The starting design is an antibody Fv directed at small ribosomal subunit protein bS16 from Candidatus Tremblaya phenacola. None of the binders here has been made or tested, so every structure and every effect on binding is a prediction.

Target: MLTIRFTRRGARNIPFYNIVVADSRSKRDGKFIEKIGFYEPINKAIMVDTERLGFWVSSGALASCAVLKVIKRLRVKHGSQLGNNND

Starting design: VH: EVQLVQSGAEVKKPGESLRISCKGSGYDFLLVVVTWVRQMPGKGLEWMGRIFPFVGKKNYSPSFQGHVTISADKSISTAYLQWSSLKASDTAMYYCARTDQTNGKYKEYWGQGTLVTVSS VL: DIQMTQSPSSLSASVGDRVTITCRASQSVYNVVNWYQQKPGKAPKLLIYADSNLYSGVPSRFSGSGSGTDFTLTISSLQPEDFATYYCQQKSYNEGVTFGQGTKVEIK

Modelled complex:
């Protein structure tokens, strides 16, 4: 099963996460299919490629609880780092 | 909890416009996808297109590109399927479906269908 | 477009029979094939998602398998409520979403 989850990239005490699509059996920081964004907790910076997110979600990939928490902030704070909104 | 409720059956003439609706809940959530499916009388299922209501991104089947418009209003959790000019060949049942990932579990809900009849 | 060819288009079977329905994709797909059941006048019902995952509330007699171009829905022991039409559905990024033409399962 495919999942959308974090992989850790930052230095010790400086957390930085990539948002990736991976097989659920792969190690957290192991192989993945695609990087679709990142999250910097200290700077509260969030970037998600919504076209790629939409593709993988519509294809049945499941987001982890941690990713869901972060993505929910996009709904509340901005909703529009998403320059391809075509309402 | 709100289930998917589609607008009622329609009887139209060729050339008329029509918009049908699919009311649900939580369309302001990033991981919700709404899909439209056509079923012509006695025929199989056809994917028409989808929308991600939170961002407004939409995709169409090539067979329906330019013929229909898919849209959504997040504030009332309603998705729409619209024709500017109906054809007799648009006579069909139209379903909406909603997918989401509540608590890491894949969920899929279907509307009851909207029958559209287009005849002279 | 990716074409999904279901086989057979119809079949007759008795209660208790093992039923196998196949779908062939015209191109390899990314392990994202769903299976649906539909009864006359009703919306489709999801059975299997992402090739082999049993949807919540679906009986364990239903199973999905396959990869690449060839996918199979199996009903291990057909029940009276299983007489319906079955559809496969594929999803791909560049080719969109396609249903198979359907397989009608009838009582023998």
């Amino acid at each position: 099963m495919l999942t959308i989850r974090f992989t850790r990239r930052g230095a010790r005490n400086i957390p930085f996460y990539n948002i990736v699509v991976a097989d659920s059996r792969s190690k957290r920081d192991g192989k993945f299919i695609e990087k679709i964004g990142f999250y910097e907790p200290i700077n509260k910076a969030i970037m998600v490629d919504t076209e790629r997110l939409g593709f993988w979600v519509s294809s049945g990939a499941l987001a982890s609880c941690a990713v869901l928490k972060v993505i929910k902030r996009l709904r509340v704070k901005h909703g529009s780092q998403l320059g391809n909104n075509n309402d | 909890e709100v289930q998917l409720v589609q607008s009622g059956a329609e009887v139209k003439k060729p050339g008329e416009s029509l918009r049908i609706s699919c009311k649900g809940s939580g369309y302001d959530f990033l991981l919700v996808v709404v899909t439209w499916v056509r079923q012509m009388p006695g025929k199989g299922l056809e994917w028409m297109g989808r929308i991600f209501p939170f961002v407004g991104k939409k995709n169409y089947s090539p067979s329906f590109q330019g013929h229909v418009t898919i849209s959504a209003d997040k504030s009332i959790s309603t998705a729409y399927l619209q024709w500017s000019s109906l054809k007799a060949s648009d006579t069909a049942m139209y379903y909406c479906a909603r997918t989401d990932q509540t608590n890491g579990k894949y969920k899929e809900y279907w509307g009851q269908g909207t029958l559209v009849t287009v005849s002279s | 477009d990716i074409q999904m060819t279901q086989s057979p288009s119809s079949l007759s079977a008795s209660v208790g029979d093992r039923v196998t329905i196949t779908c062939r994709a015209s191109q390899s797909v990314y392990n994202v094939v769903n299976w649906y059941q539909q009864k006359p006048g009703k919306a489709p019902k999801l059975l299997i998602y992402a090739d082999s995952n049993l949807y919540s509330g679906v009986p364990s007699r239903f199973s999905g398998s396959g990869s690449g171009t060839d996918f199979t829905l199996t009903i291990s022991s057909l029940q009276p409520e299983d007489f319906a039409t079955y559809y496969c559905q594929q999803k791909s990024y560049n080719e969109g979403v396609t249903f198979g033409q359907g397989t009608k399962v009838e009582i023998k």

Heavy and light chain residues carry the prefixes H: and L: and are numbered sequentially along each chain. Residues without a prefix belong to the target.

The Fv sits across the target helix running from T50 to S59. In CDR-H1, H:F29, H:L30 and H:L31 cover a largely hydrophobic patch that includes L53, V57 and I71. CDR-H2 meets E51, G54 and S58, while H:Q101 in CDR-H3 hydrogen-bonds to the backbone of A61 and A63 in the following loop. The light chain touches R52, F55, S58 and S59.

## Methionine at H:52

Could you tell me whether H:F52M is likely to hurt the interaction with the target? No, it is predicted to help.

The phenylalanine in CDR-H2 rests only on G54, whereas methionine reaches T50 and L53 too. A flexible, unbranched chain probably follows the helix surface better than a rigid ring. The pose shifts, bringing H:V33 against V57, H:R50 against G54 and H:K57 against T50. H:R50 loses its hydrogen bond to S58, and L:Y93 leaves F55. This design becomes the running best.

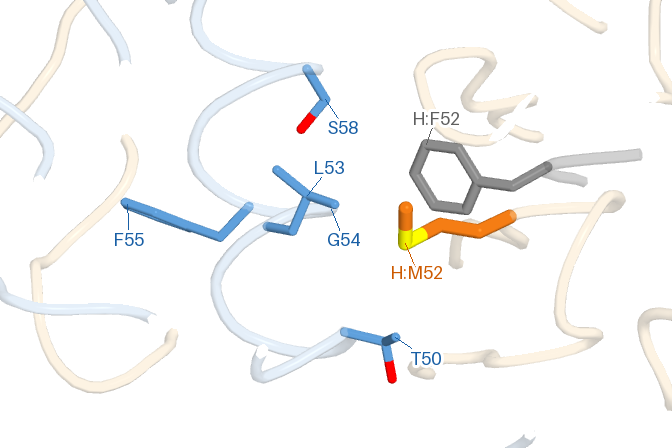
H:F52M near T50, L53 and G54, with the old side chain in gray, the new one in orange and target residues in blue. Only one of the repeated predictions is pictured each time, with dashes for its possible hydrogen bonds; the text goes by what most predictions agree on, which may be fewer bonds.

## Phenylalanine at L:91

Does the L:K91F design hold on to the target more tightly? Seemingly yes, and by a large predicted margin.

The lysine in CDR-L3 lies against F55, S58 and S59 and hydrogen-bonds to the backbone of S58. Phenylalanine gives up that bond but keeps the same neighbors. It plausibly offers F55 a broad nonpolar face without the cost of burying a charge. H:F29 also reaches L68 and L:V32 reaches L2, while H:V33 leaves S58. The substitution joins H:F52M in the running best.

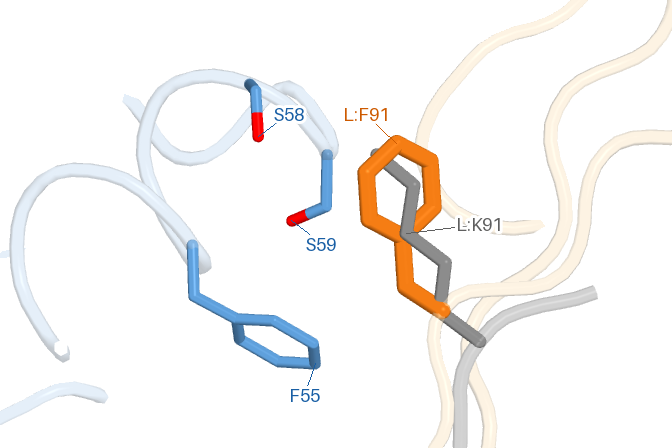
L:K91F beside F55, S58 and S59.

## Leucine at H:106

Is H:Y106L likely to be harmful to binding? No, it is likely neutral.

This CDR-H3 tyrosine covers G60 and L62 and hydrogen-bonds to the backbone of S58. Leucine keeps the nonpolar contacts but cannot make the bond, which suggests that covering the loop matters more. Contacts from H:F29 to I71 and H:T102 to K72 also lapse. The running best keeps tyrosine.

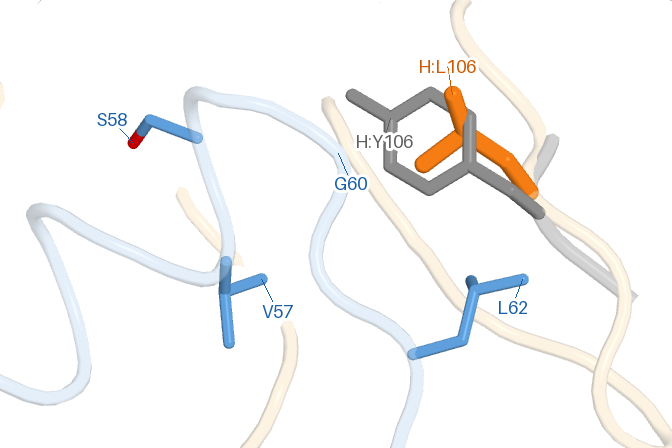
H:Y106L with S58, G60 and L62.

## Leucine at H:33

Would H:V33L hurt the binder's grip on the target? Yes, it is expected to weaken binding.

Valine in CDR-H1 touches V57, and leucine extends to G54 as well. That added reach may crowd a spot where H:M52 and H:R50 already meet the helix. Across the interface, L:A50 trades L2 for G60. Valine stays.

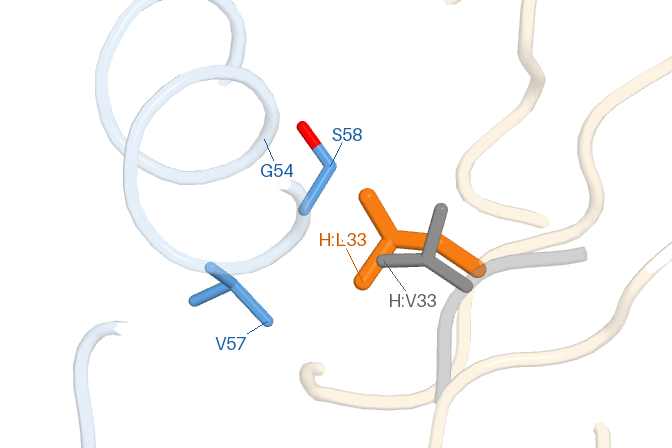
H:V33L next to G54, V57 and S58.

## Alanine at L:92

Does L:S92A make the binder less effective? No, it is predicted to be about equally effective.

Serine and alanine at this CDR-L3 position both just graze F55. The hydroxyl makes no hydrogen bond to the target, so there seems little to lose. The running best is unchanged.

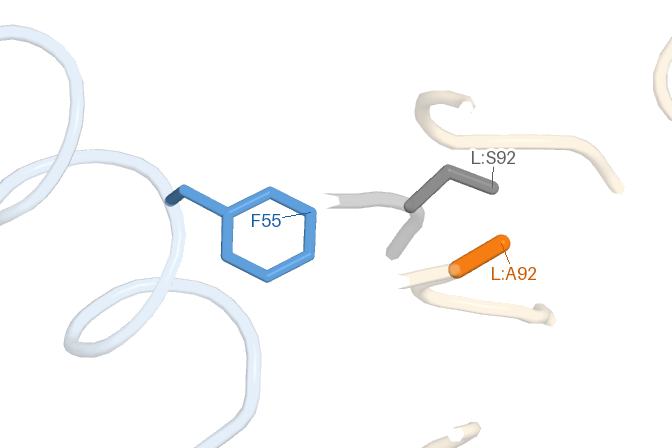
L:S92A near F55.

## Threonine at L:92

What does L:S92T do to the strength of the complex? Nothing notable, according to the prediction.

Threonine adds a methyl group but, like serine, only brushes F55. A distant contact between H:K57 and N86 appears without evident benefit. The position seems indifferent among these small side chains, and serine remains.

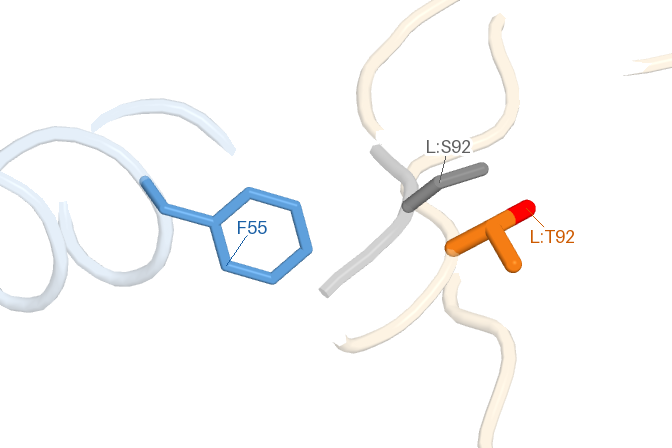
L:S92T near F55.

## Histidine at L:32

Could you tell me whether L:V32H is likely to hurt the interaction? Yes, the predicted damage is large.

Valine in CDR-L1 spans L2 on a target strand and S59 at the helix end. Histidine keeps L2 but loses S59, and L:A50 comes away from L2. The larger, more polar ring probably fits poorly where a compact hydrophobic group sat. A new salt bridge between H:D28 and R75 does not compensate, and valine is retained.

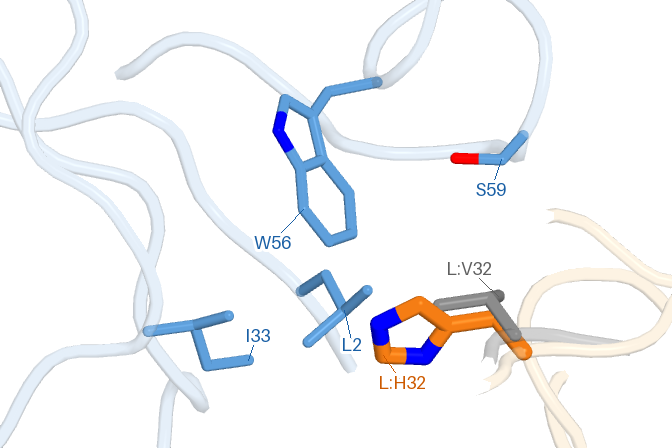
L:V32H among L2, I33, W56 and S59.

## Phenylalanine at L:49

Does the L:Y49F design hold on more tightly? Seemingly not; its modelled grip stays similar.

This framework tyrosine leans on G60, and phenylalanine does likewise. The ring appears to supply the contact, with little help from the hydroxyl. The running best keeps tyrosine.

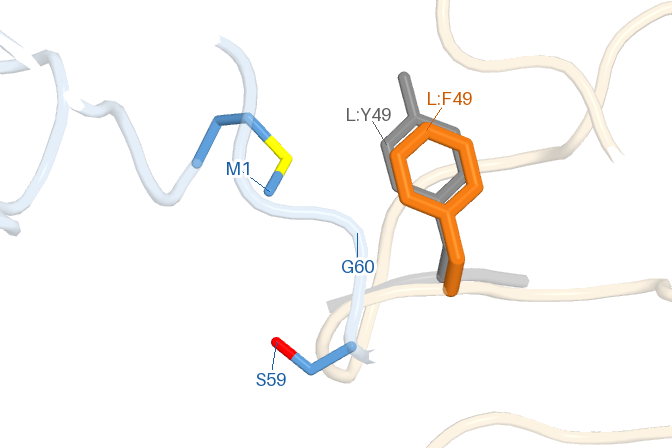
L:Y49F beside M1, S59 and G60.

## Isoleucine at L:96

Is L:G96I likely to be harmful to binding? Yes, likely very harmful.

Glycine in CDR-L3 skims F55, and isoleucine finds no consistent target partner. The larger losses lie in the heavy chain: H:F29 leaves L68 and I71, and H:R50 loses its hydrogen bond to the backbone of E51. Local contacts do not explain this, though a bulky branched residue might distort the loop or its fit against the heavy chain. Glycine stays.

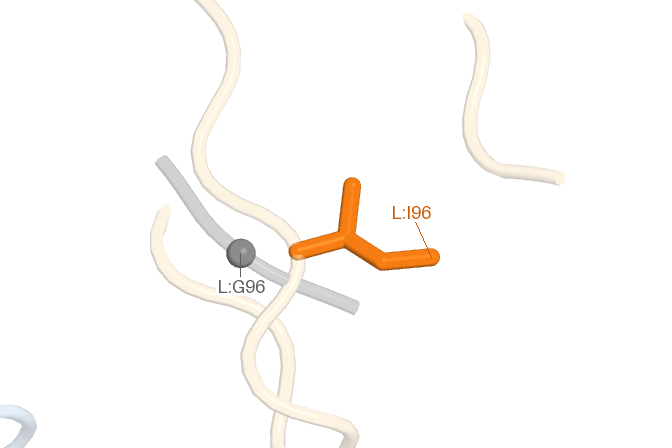
L:G96I, with no target residue close enough to be drawn.

## Glycine at L:34

Would L:N34G hurt the binder's grip? No, predicted binding holds steady.

The CDR-L1 asparagine has only glancing contact with S58 and S59, and glycine has no persistent contact. H:F29 slips from L68 and L:A50 from L2 at no clear cost. The asparagine seems to contribute little, but it remains in the running best.

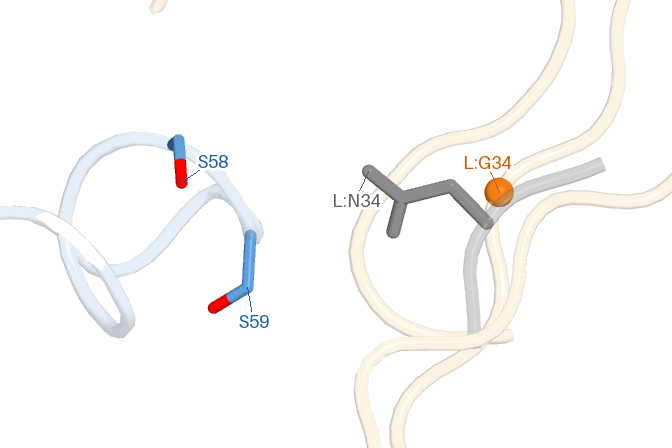
L:N34G near S58 and S59.

## Glycine at L:91

Does L:F91G make the binder less effective? Yes, far less effective in the model.

Removing the ring replaces firm contact with F55, S58 and S59 by a faint touch on F55 and S59, presumably leaving a gap. L:Y93 picks up F55, but H:R50 loses its hold on E51 and G54, and H:T102 its backbone hydrogen bond to K72. Phenylalanine is kept.

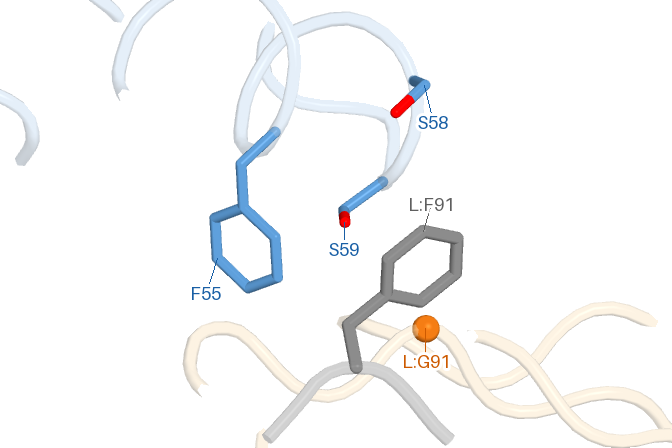
L:F91G with F55, S58 and S59.

## Glutamine at L:93

What does L:Y93Q do to the strength of the complex? Nothing notable is predicted.

This CDR-L3 tyrosine lies against E34 and W56. Glutamine keeps W56 and hydrogen-bonds to E34 and the backbone of I33, while its own backbone bonds to R52. H:N59 also meets E51. The new bonds may simply offset the lost ring and the cost of shedding water. The running best retains tyrosine.

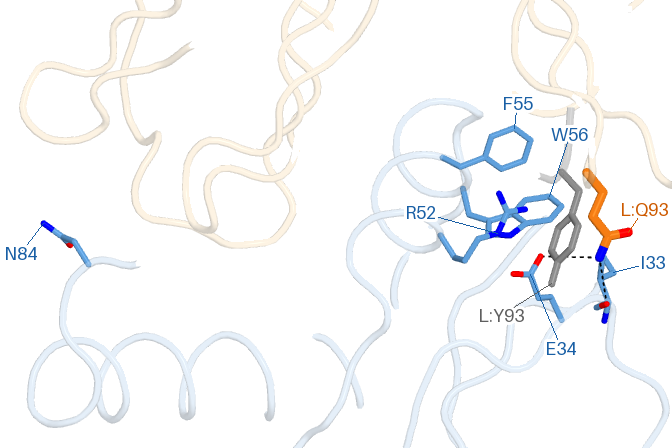
L:Y93Q among I33, E34, R52 and W56.

## Threonine at L:91

Could you tell me whether L:F91T is likely to hurt the interaction? Yes, it is predicted to hurt it badly.

Phenylalanine covers F55, S58 and S59, but with threonine the binder cannot be placed reliably, so its contacts are unknown. Together with lysine and glycine, the result suggests that this site prefers a large, uncharged, hydrophobic group. Phenylalanine stays.

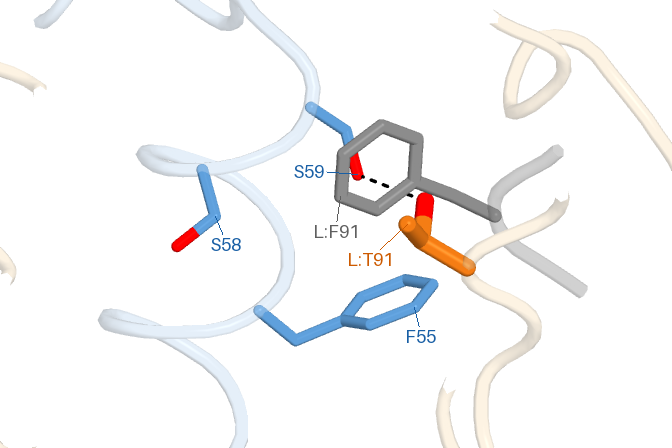
L:F91T with F55, S58 and S59.

## Leucine at H:55

Does the H:V55L design hold on more tightly? Seemingly not; its predicted grip loosens.

Valine in CDR-H2 touches T50 and H78, while leucine keeps T50 and exchanges H78 for L82. CDR-H1 contacts rearrange: H:F29 loses I71 and K72, H:L30 trades L53 for K72, and H:L31 gains V57 and L68. The longer side chain may nudge that loop into a poorer fit. The substitution is dropped.

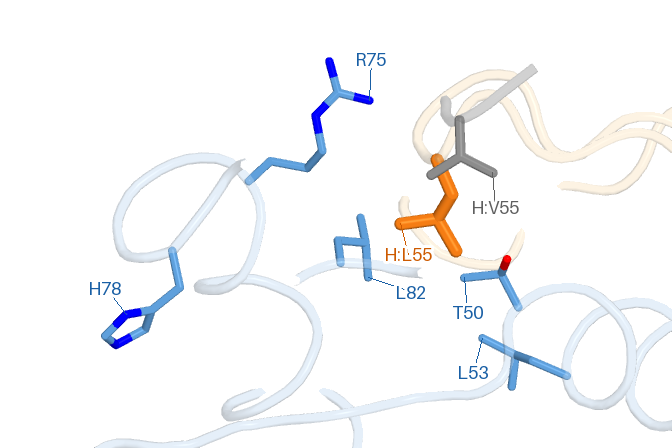
H:V55L near T50, H78 and L82.

## Threonine at L:50

Is L:A50T likely to be harmful to binding? No, likely neutral.

Alanine in CDR-L2 touches L2, and threonine adds G60. L:N34 gains a hydrogen bond to the backbone of S59 and H:V33 meets S58, while H:F29 leaves L68. There seems to be room for a slightly larger residue but no net reward, so alanine remains.

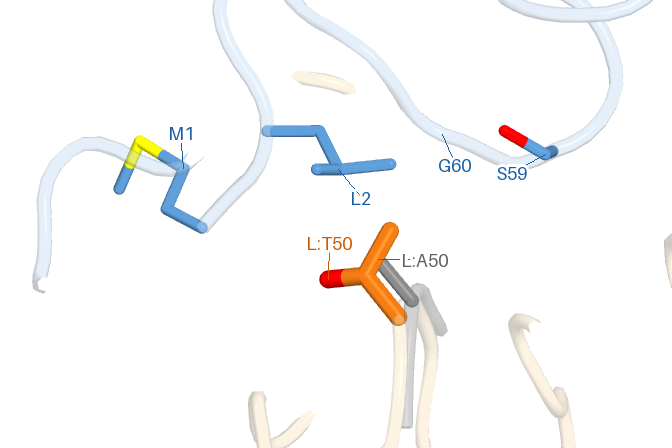
L:A50T beside L2, S59 and G60.

## Tyrosine at H:57

Would H:K57Y hurt the binder's grip? Yes, it is expected to weaken binding greatly.

The CDR-H2 lysine lies along T50 and E51, where its positive charge may complement the glutamate. Tyrosine instead settles farther along the helix, on G54, F55 and S58, and the pose shifts. H:R50 gains S58 and H:M52 gains V57, but H:F29 and H:L31 lose I71 and H:L30 loses L53. Disrupting that hydrophobic patch probably outweighs the gains. Lysine is kept.

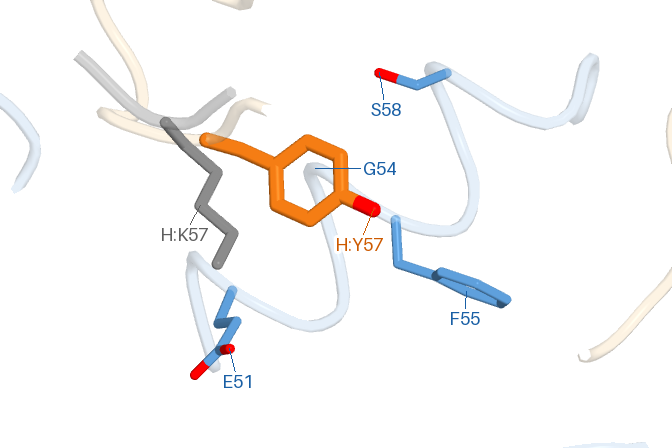
H:K57Y with E51, G54, F55 and S58, the old binder laid onto the new pose.

## Tyrosine at H:52

Does H:M52Y make the binder less effective? Yes, it is predicted to be much less effective.

Methionine spans T50, L53 and G54, but tyrosine touches only G54, as the original phenylalanine did. The pose shifts, drawing H:V33 and H:R50 onto S58 and pulling H:F29 off L68, I71 and K72. Both aromatic residues apparently fail to follow the helix as methionine does, so methionine stays.

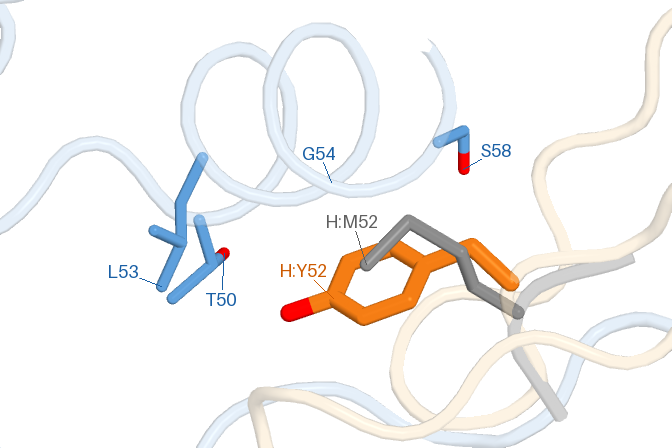
H:M52Y with T50, L53, G54 and S58, the old binder laid onto the new pose.

## What the target wants

The best design overall carries H:F52M and L:K91F. It is predicted to bind far better than the start, with a confidently modelled interface.

Final design: VH: EVQLVQSGAEVKKPGESLRISCKGSGYDFLLVVVTWVRQMPGKGLEWMGRIMPFVGKKNYSPSFQGHVTISADKSISTAYLQWSSLKASDTAMYYCARTDQTNGKYKEYWGQGTLVTVSS VL: DIQMTQSPSSLSASVGDRVTITCRASQSVYNVVNWYQQKPGKAPKLLIYADSNLYSGVPSRFSGSGSGTDFTLTISSLQPEDFATYYCQQFSYNEGVTFGQGTKVEIK

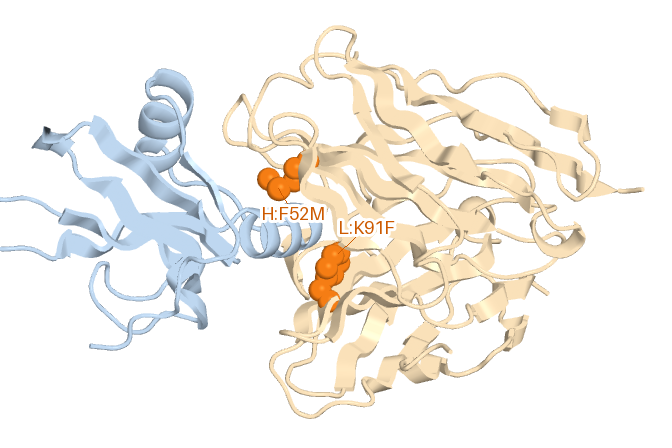
The final complex, with the target in pale blue, the binder in pale orange and the side chains that differ from the start as orange spheres.

The predictions favor close, mostly nonpolar coverage of the T50 to S59 helix. That means a flexible hydrophobic chain at H:52 for T50, L53 and G54, and an aromatic ring at L:91 for F55, S58 and S59. Compact valines suit H:33, H:55 and L:32, lysine suits H:57 beside E51, and glycine suits L:96. The hydrophobic residues at H:29 to H:31 and the backbone-binding H:Q101 also carry the modelled interface, though they are not varied here.

The substitutions tried at H:106, L:34, L:49, L:50, L:92 and L:93 make little predicted difference, even when they add hydrogen bonds. The predictions argue against aromatic rings at H:52 and H:57, small or charged residues at L:91, and extra bulk at H:33, H:55, L:32 and L:96.